Reading a Binder Interface, Swap by Swap: A Minibinder Against a Bacterial EthD Domain-Containing Protein

The target is an EthD domain-containing protein from Bacteria, and the sequence shown may be one domain of it. The binder is a minibinder of 81 residues. Every structure and every outcome here is computed by a model; nothing has been measured at the bench.

Target sequence: MHRLTVLYPPPADEAHFREYYVGTHLPLAAKLPGLRQSQYSFDVASLGGQPRYFAVFHADFDSAEAMAAALGSEAGRAVAADVPNYATGGVEMIHYPLS

Starting binder sequence: GKYEVIMAVFRDLKEEGILIFFLVIKGEDEIDIFGAARSLKKKVPSQELDVTVDPNASEEEIEEVIDEIEERLKEKLEELQ

Predicted starting complex, target first:
Amino acid sequence: MHRLTVLYPPPADEAHFREYYVGTHLPLAAKLPGLRQSQYSFDVASLGGQPRYFAVFHADFDSAEAMAAALGSEAGRAVAADVPNYATGGVEMIHYPLS
Amino acid sequence: GKYEVIMAVFRDLKEEGILIFFLVIKGEDEIDIFGAARSLKKKVPSQELDVTVDPNASEEEIEEVIDEIEERLKEKLEELQ
């Protein structure tokens, strides 16, 4: 199992982010080939100091190769192209094996 | 594996009011460099550009192509009214 984690610093318009992400972006992400499961959260808290992130998203795939194939697919390109529509505070992406 | 994500980059061109996201995927026969840009200043459609390069391209060569795609995307957005 391989996890993609996406972290979003605070956007200029949090209400827009919430509405757009849930209503438009997540439905696009759900079309990713090989996606096993995903989860997200808003209002991310820090255990030390001010929170650096507004939102987090996790997507699980069978392997790093499966993740790369998903991101390179037509569906993955549609997801990538949509990011500037809501992520005015930027986006940070990391991935790692589970277990 | 056959496919590898090399890079995912967000660029905030604050002076131009443009946001760009880049995705770079290495396959067996080519590297695909995809960029998508949105204007925050003009009400125009977002613009996309996709370029392929040699699978043995260096990081420096990839960054040069990213910079060229950025300039082309800025031009495309500026040409729209």

The target's site runs along helix residues E65 to G72, then R77 to N85, and on to loop residues A87 to V91 and strand residues M93 and H95. Much of it is small or oily: alanines, L71, V83, P84, V91. Charge appears at E65 and R77. The starting binder lays its strands over this surface. Its F21 covers A80, V83, P84, V91 and M93 of the target, its F34 lies over R77, A80 and A81, and its D32 and D50 both form salt bridges with the target's R77. Each candidate below changes the running best, and a swap is carried forward only if the candidate replaces it.

1. Problem: Binder residue 3 sits in a loop just before strand 1. What happens to predicted binding when a large aromatic gives way to a small branched side chain, Y3->V? Solution: The candidate ranks higher and becomes the running best, so V3 is carried forward. Y3 touches the target's A68 and A69, while V3 keeps only A68. The binder's R38 also loses a hydrogen bond to the target's N85. The gain therefore comes despite fewer contacts; perhaps a compact oily side chain simply suits this alanine surface better.

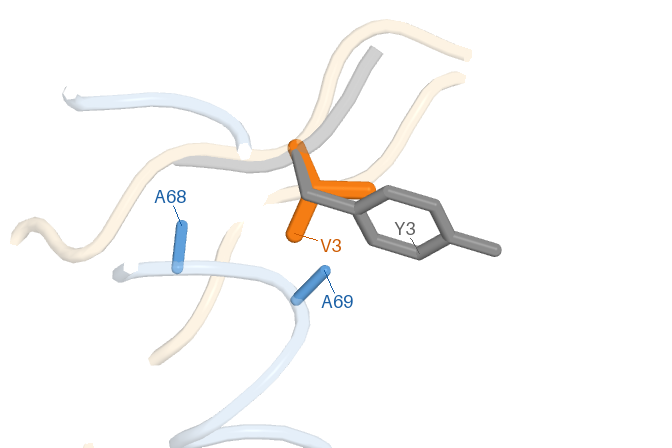
Close-up of Y3->V, with the old side chain in gray, the new one in orange and the target's A68 and A69 in blue. These views use one predicted model apiece and draw its polar contacts as dashes; some don't hold up in repeat predictions, and the text doesn't count them.

2. Problem: Residue 48 is an acid on strand 4. Does it matter if the acid is one carbon shorter, E48->D? Solution: Predicted binding is essentially unchanged, and the running best keeps E48. E48 rests against the target's A81, and D48 only grazes it. The charge is the same in both, and the lost touch to a small alanine seems to cost little.

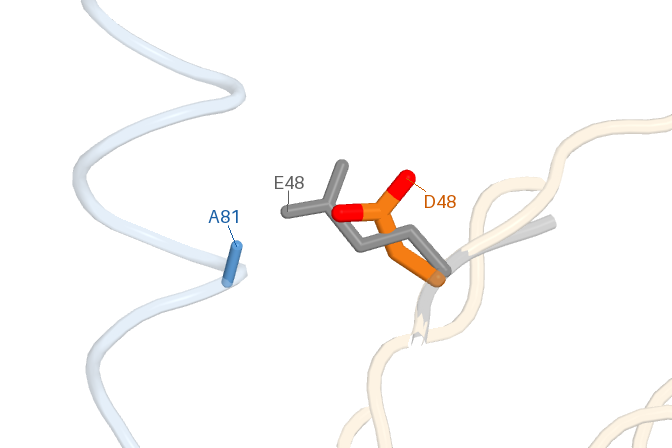
Close-up of E48->D beside the target's A81.

3. Problem: Residue 4 opens strand 1 with a negative charge. How does the design respond to an oily residue there, E4->I? Solution: Predicted affinity is far lower, and E4 stays. The swapped position itself hardly changes, since both E4 and I4 make only slight contact with the target's A68. The losses lie elsewhere: the binder's I25 no longer touches the target's L71, and R38 drops a hydrogen bond to the backbone of N85. Why this swap should cause them, the contacts do not say.

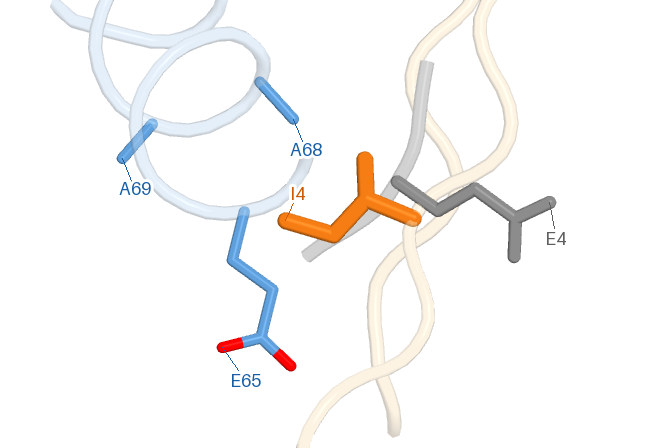
Close-up of E4->I, with the target's E65, A68 and A69.

4. Problem: Residue 19 lies on strand 2. Can a longer, more flexible oily side chain stand in for leucine, L19->M? Solution: The candidate ranks far lower, so L19 remains. M19 holds the target's T88, as L19 does, and adds P84. Against that, the binder's F21 loses V83 and R38 loses a hydrogen bond to the backbone of N85. The longer side chain may disturb its neighbors more than its extra contact repays.

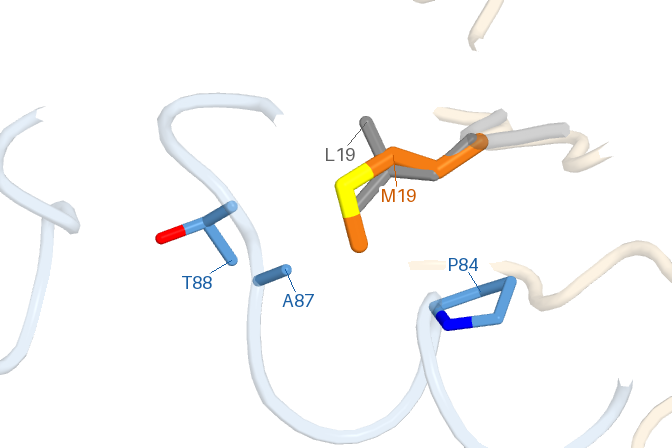
Close-up of L19->M, with the target's P84, A87 and T88.

5. Problem: Residue 34 is an aromatic on strand 3. What does adding a hydroxyl do, F34->Y? Solution: Predicted binding is reduced, and F34 is retained. Y34 still covers the target's R77, A80 and A81, and it gains a hydrogen bond to the backbone of R77. Meanwhile the binder's R38 loses one to the backbone of N85. A likely reading is that the added polar group sits poorly against a partly oily patch, so the new bond does not pay for itself.

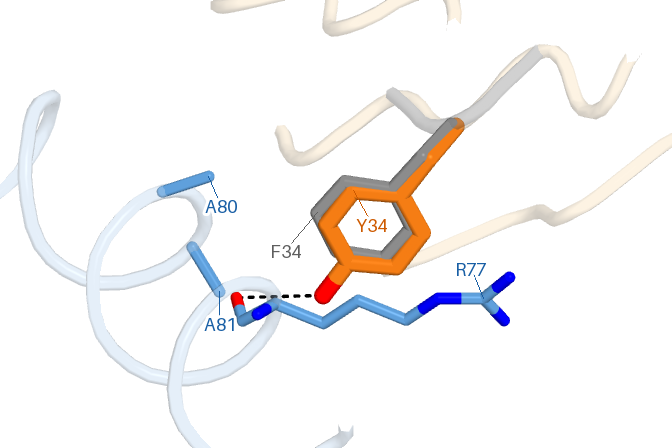
Close-up of F34->Y, with the target's R77, A80 and A81.

6. Problem: Three swaps come together: V5->A on strand 1, D32->G on strand 3 and L40->M in a loop. What is their combined effect? Solution: This candidate ranks higher and becomes the running best, carrying A5, G32 and M40 forward. V5 touches the target's A68 and L71, and A5 keeps only A68. D32 gives up its salt bridge with R77, since G32 makes no lasting contact, though D50 still pairs with that arginine. Residue 40 is only slightly in contact with T88 before and after. The contacts do not explain the gain, and nothing here shows which swap earns it.

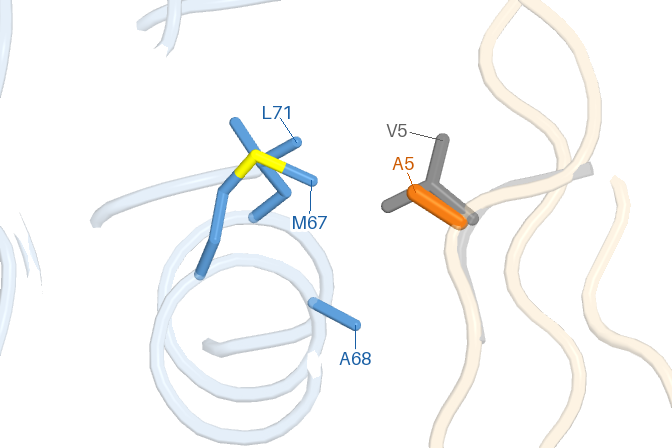
Close-up of V5->A, with the target's M67, A68 and L71.

7. Problem: With alanine now at residue 5 on strand 1, what does a bulkier branched side chain do, A5->I? Solution: Predicted affinity falls a long way, and A5 stays. I5 keeps the touch to the target's A68 and adds L71, yet the binder's A8 loses its contact with M93. The extra bulk may push the strand out of its best fit.

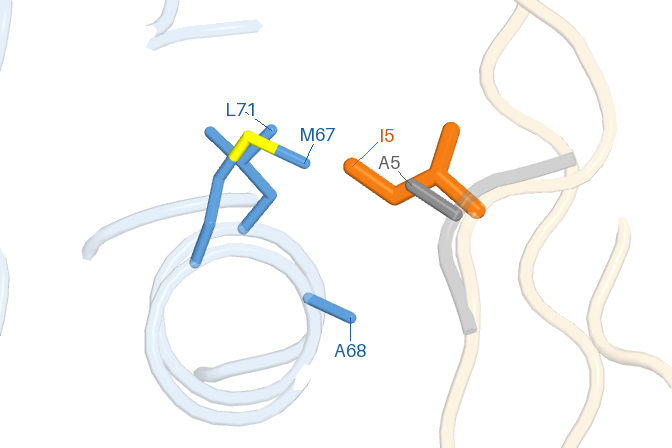
Close-up of A5->I, with the target's M67, A68 and L71.

8. Problem: What if the same position carries a long, positively charged side chain, A5->R? Solution: The candidate ranks far lower and is set aside. A5 touches the target's A68, whereas R5 holds no lasting contact. The neighboring I6 picks up A68 instead, and I25 loses G72. A large charged group is probably a poor match for an oily, alanine-lined surface.

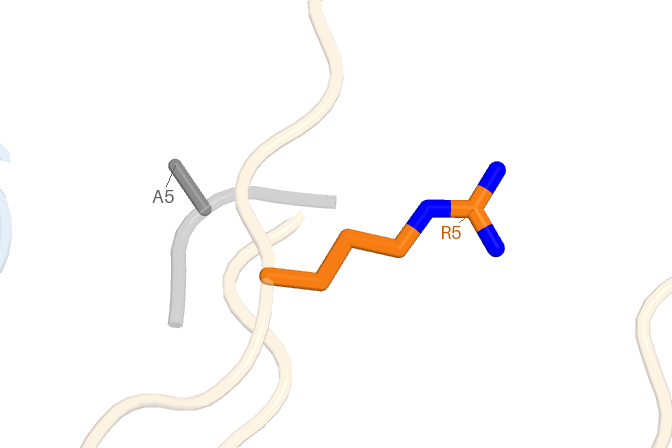
Close-up of A5->R, with the old binder laid onto the new pose and no target residue close enough to be drawn.

9. Problem: Methionine is long and oily but unbranched. How does it fare at residue 5, A5->M? Solution: Predicted binding is reduced, so the running best is unchanged. M5 reaches the target's L71 but gives up A68. As with the other larger side chains tried alone here, added size is the likely burden, though size cannot be the whole story, because the isoleucine candidate falls further.

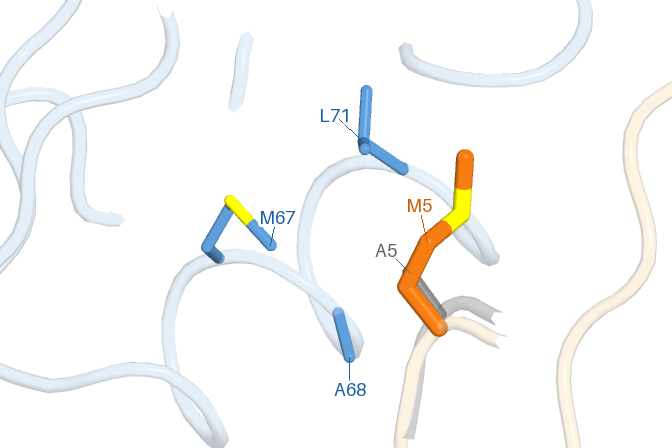
Close-up of A5->M, with the target's M67, A68 and L71.

10. Problem: Three strand 1 residues change at once: A5->V, F10->P and D12->P. What becomes of the interface? Solution: It ranks far lower, and none of the three is kept. V5 touches the target's M67 as well as A68. P10 holds V91 but loses G90, and P12 loses D12's slight contact with T88. The binder's L19 moves from T88 to P84, and I25 lets go of G72. Proline generally fits badly within a strand, which may matter here, but the swaps cannot be judged separately.

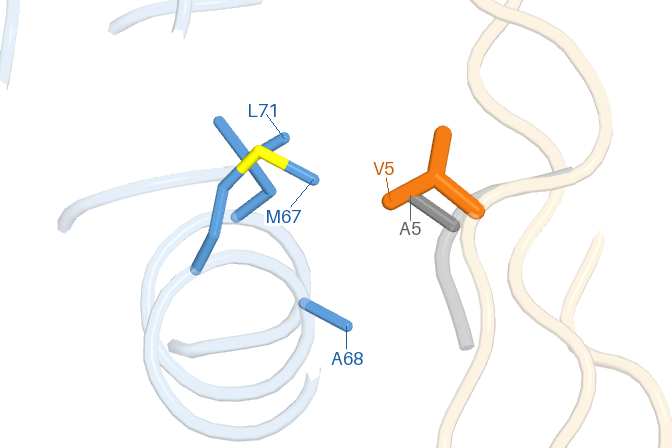
Close-up of A5->V, with the target's M67, A68 and L71.

11. Problem: How much depends on the aromatic ring at residue 10, on strand 1, if it is cut back to a methyl group, F10->A? Solution: A great deal, it seems, as predicted affinity is far lower and F10 stays. F10 covers the target's G90 and V91, and A10 scarcely reaches them. Contacts also fail farther off: A5 with A68, L23 with L71, and I25 with G72. L19 gains P84. Losing so large an oily side chain probably leaves this end of the interface poorly filled.

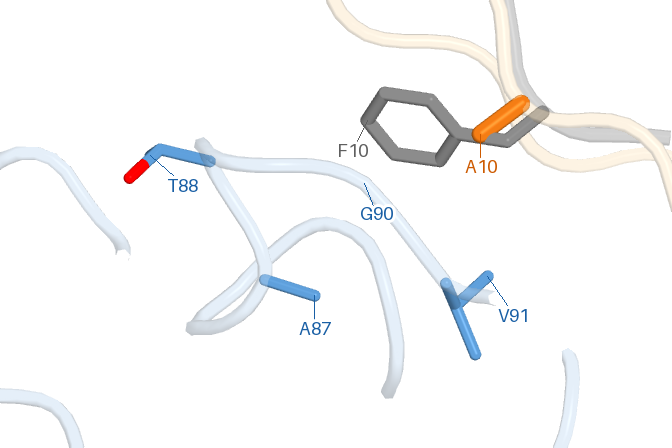
Close-up of F10->A, with the target's A87, T88, G90 and V91.

12. Problem: L19->H on strand 2 joins A36->M and R38->N on strand 3. Does the interface tolerate all three? Solution: The candidate ranks far lower and is dropped. In the running best, L19 touches the target's T88, A36 touches A81, and R38 lies on P84 and N85 while hydrogen-bonding to their backbone. The model settles on no dependable placement for the variant, so its new contacts cannot be read, nor can the blame be assigned.

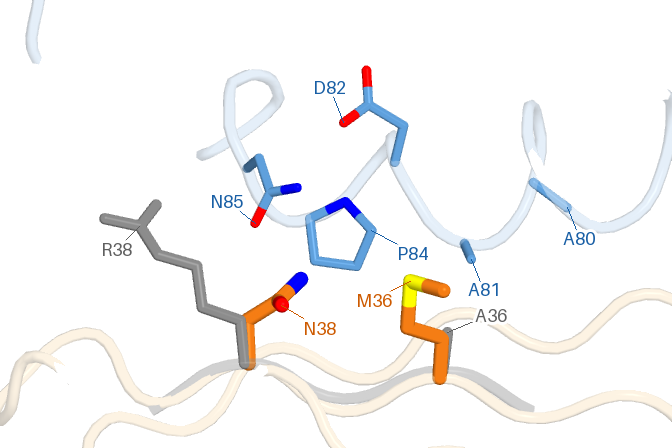
Close-up of R38->N and A36->M, with the variant laid onto the earlier design's pose and the target's A80, A81, D82, P84 and N85.

13. Problem: What follows from V3->F in the first loop, F21->L on strand 2 and R38->E on strand 3, taken together? Solution: Predicted binding is greatly reduced, and the running best stands. Before the swaps, V3 touches the target's A68, F21 spans A80, V83, P84, V91 and M93, and R38 holds P84 and N85. Afterwards the predicted pose is too uncertain to interpret. Trading arginine for glutamate reverses a charge and leucine is smaller than phenylalanine, but no single swap can be held responsible.

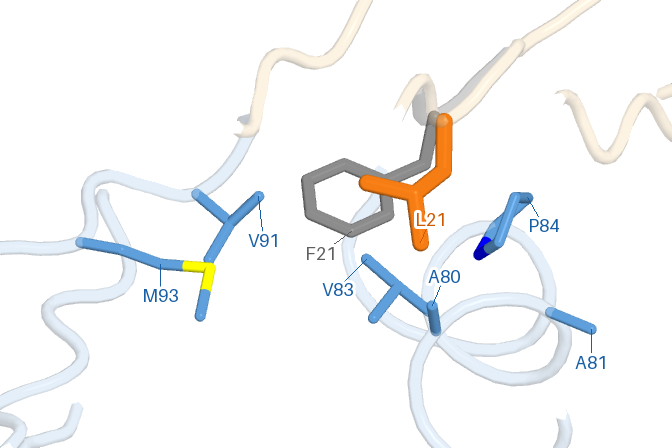
Close-up of F21->L, with the variant laid onto the earlier design's pose and the target's A80, A81, V83, P84, V91 and M93.

14. Problem: L19->V on strand 2, A36->D on strand 3 and E48->D on strand 4 arrive as a set. How does the set rank? Solution: Far lower, so all three are discarded. L19 touches the target's T88, while A36 and E48 both touch A81. Once again the model offers no pose firm enough to show what replaces them. E48->D alone made no real difference on an earlier background, so suspicion leans toward the other two, perhaps the charge placed near an alanine.

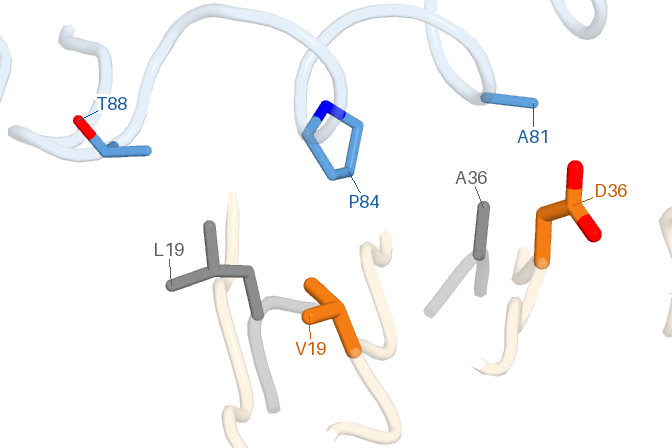
Close-up of L19->V and A36->D, with the target's A81, P84 and T88.

15. Problem: Strand 1 takes A5->V and F10->A, while strand 3 takes G32->E, which puts an acid back at residue 32. Where does the balance fall? Solution: Predicted affinity is far lower, and the running best holds. E32 does form a salt bridge with the target's R77, V5 adds L71 to A68, and the backbone of G1 hydrogen-bonds to E65. But A10 only skims V91 and loses G90, L19 leaves T88 for P84, L23 loses L71, and R38 loses a hydrogen bond to the backbone of P84. F10->A alone was already this damaging in rank, so the regained salt bridge evidently does not rescue the set.

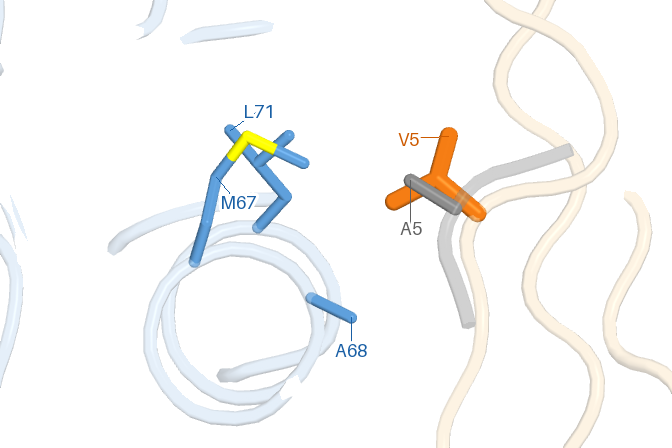
Close-up of A5->V, with the target's M67, A68 and L71.

16. Problem: Returning to residue 3 in the first loop, does one more carbon matter, V3->L? Solution: Predicted binding is essentially unchanged, and V3 is kept. V3 touches the target's A68, and L3 touches A69 instead. One small alanine is traded for another, both by modest oily side chains, which fits the even result.

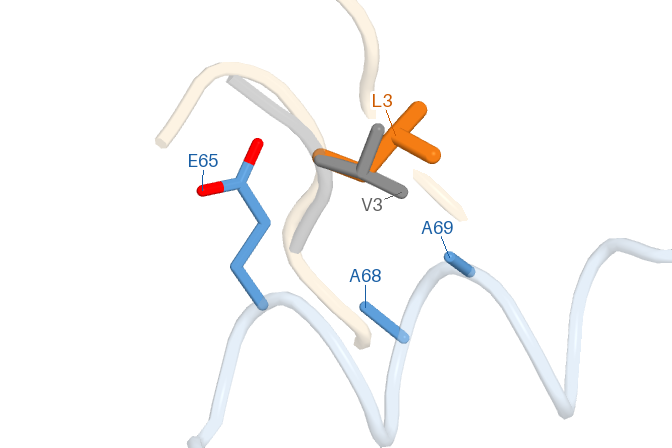
Close-up of V3->L, with the target's E65, A68 and A69.

17. Problem: What does a small polar side chain do in place of the strand 1 aromatic, F10->S? Solution: The candidate ranks far lower, and F10 remains. S10 barely makes contact with the target's G90 and V91, which F10 covers. I6 gains A68 and L71, but A5 loses A68, L23 loses L71 and I25 loses G72. Alanine fared just as badly here, so the missing bulk is a likelier cause than polarity alone.

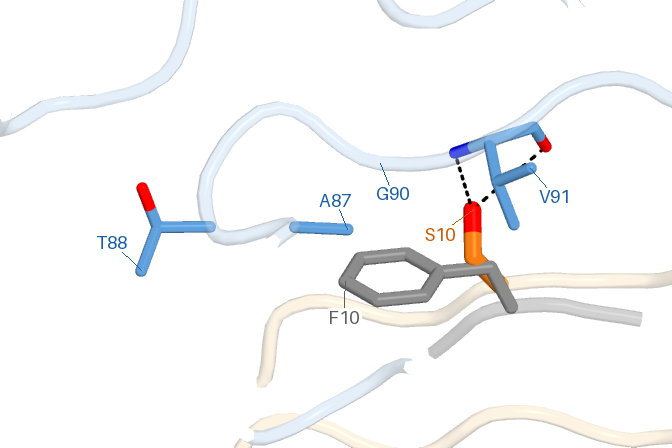
Close-up of F10->S, with the target's A87, T88, G90 and V91.

18. Problem: E4->D on strand 1, I25->L on strand 2 and F34->Y on strand 3 are each mild changes. Are they mild together? Solution: No: predicted affinity is far lower, and none is adopted. D4, like E4, has only slight contact with the target's A68. L25 keeps L71 but loses G72. Y34 covers R77, A80 and A81 as F34 does and adds a hydrogen bond to the backbone of R77. A5 also loses A68. F34->Y ranked lower by itself on an earlier background, so it may contribute, but the shares of the three remain unknown.

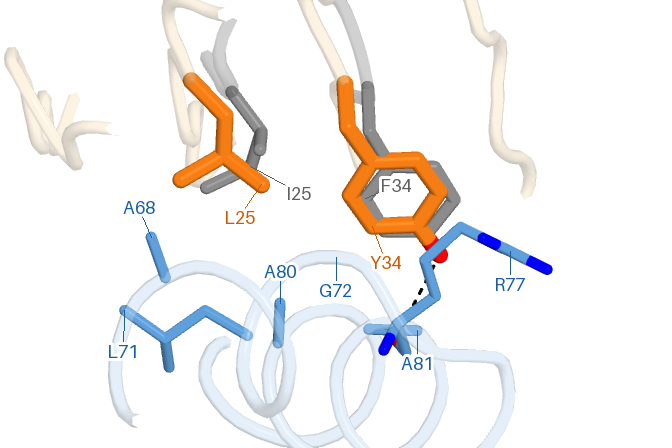
Close-up of F34->Y and I25->L, with the target's A68, L71, G72, R77, A80 and A81.

The overall best is the candidate from the sixth problem. It carries Y3->V, V5->A, D32->G and L40->M, and it ranks far higher than the starting design, with a confidently predicted interface.

Final binder sequence: GKVEAIMAVFRDLKEEGILIFFLVIKGEDEIGIFGAARSMKKKVPSQELDVTVDPNASEEEIEEVIDEIEERLKEKLEELQ

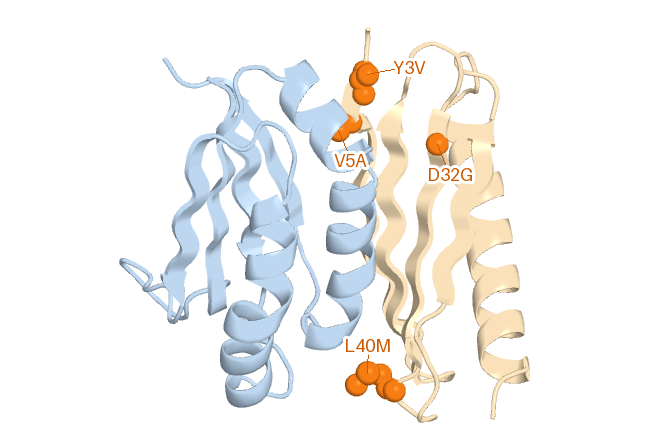
The whole final complex, with the target in pale blue, the binder in pale orange and the side chains that differ from the start shown as orange spheres.

What does this target want from a binder? The predictions favor a large aromatic at binder position 10, against the target's G90 and V91; alanine and serine, each tried alone, both rank far lower. Position 34 favors phenylalanine over tyrosine against R77, A80 and A81, even though tyrosine adds a hydrogen bond. Position 19 favors leucine near T88, with methionine alone far lower.

Near the target's A68, small and oily is the safer choice. Position 3 does better with valine than tyrosine and accepts leucine equally well. At position 5, alanine outranks isoleucine, methionine and arginine, so filling that spot with bulk or charge is best avoided. Position 4 favors glutamate over isoleucine, for reasons the contacts leave open.

Other lessons are looser. F21, I25, A36 and R38 all touch the target in the final design, but they were changed only in groups, so keeping them is prudent rather than proven. Position 48 tolerates either acid when changed alone. At R77, D50 keeps its salt bridge in the final design, and a second acid at position 32 does not appear essential. Above all, an added contact or hydrogen bond is no promise of a higher rank: several candidates gain one and still fall.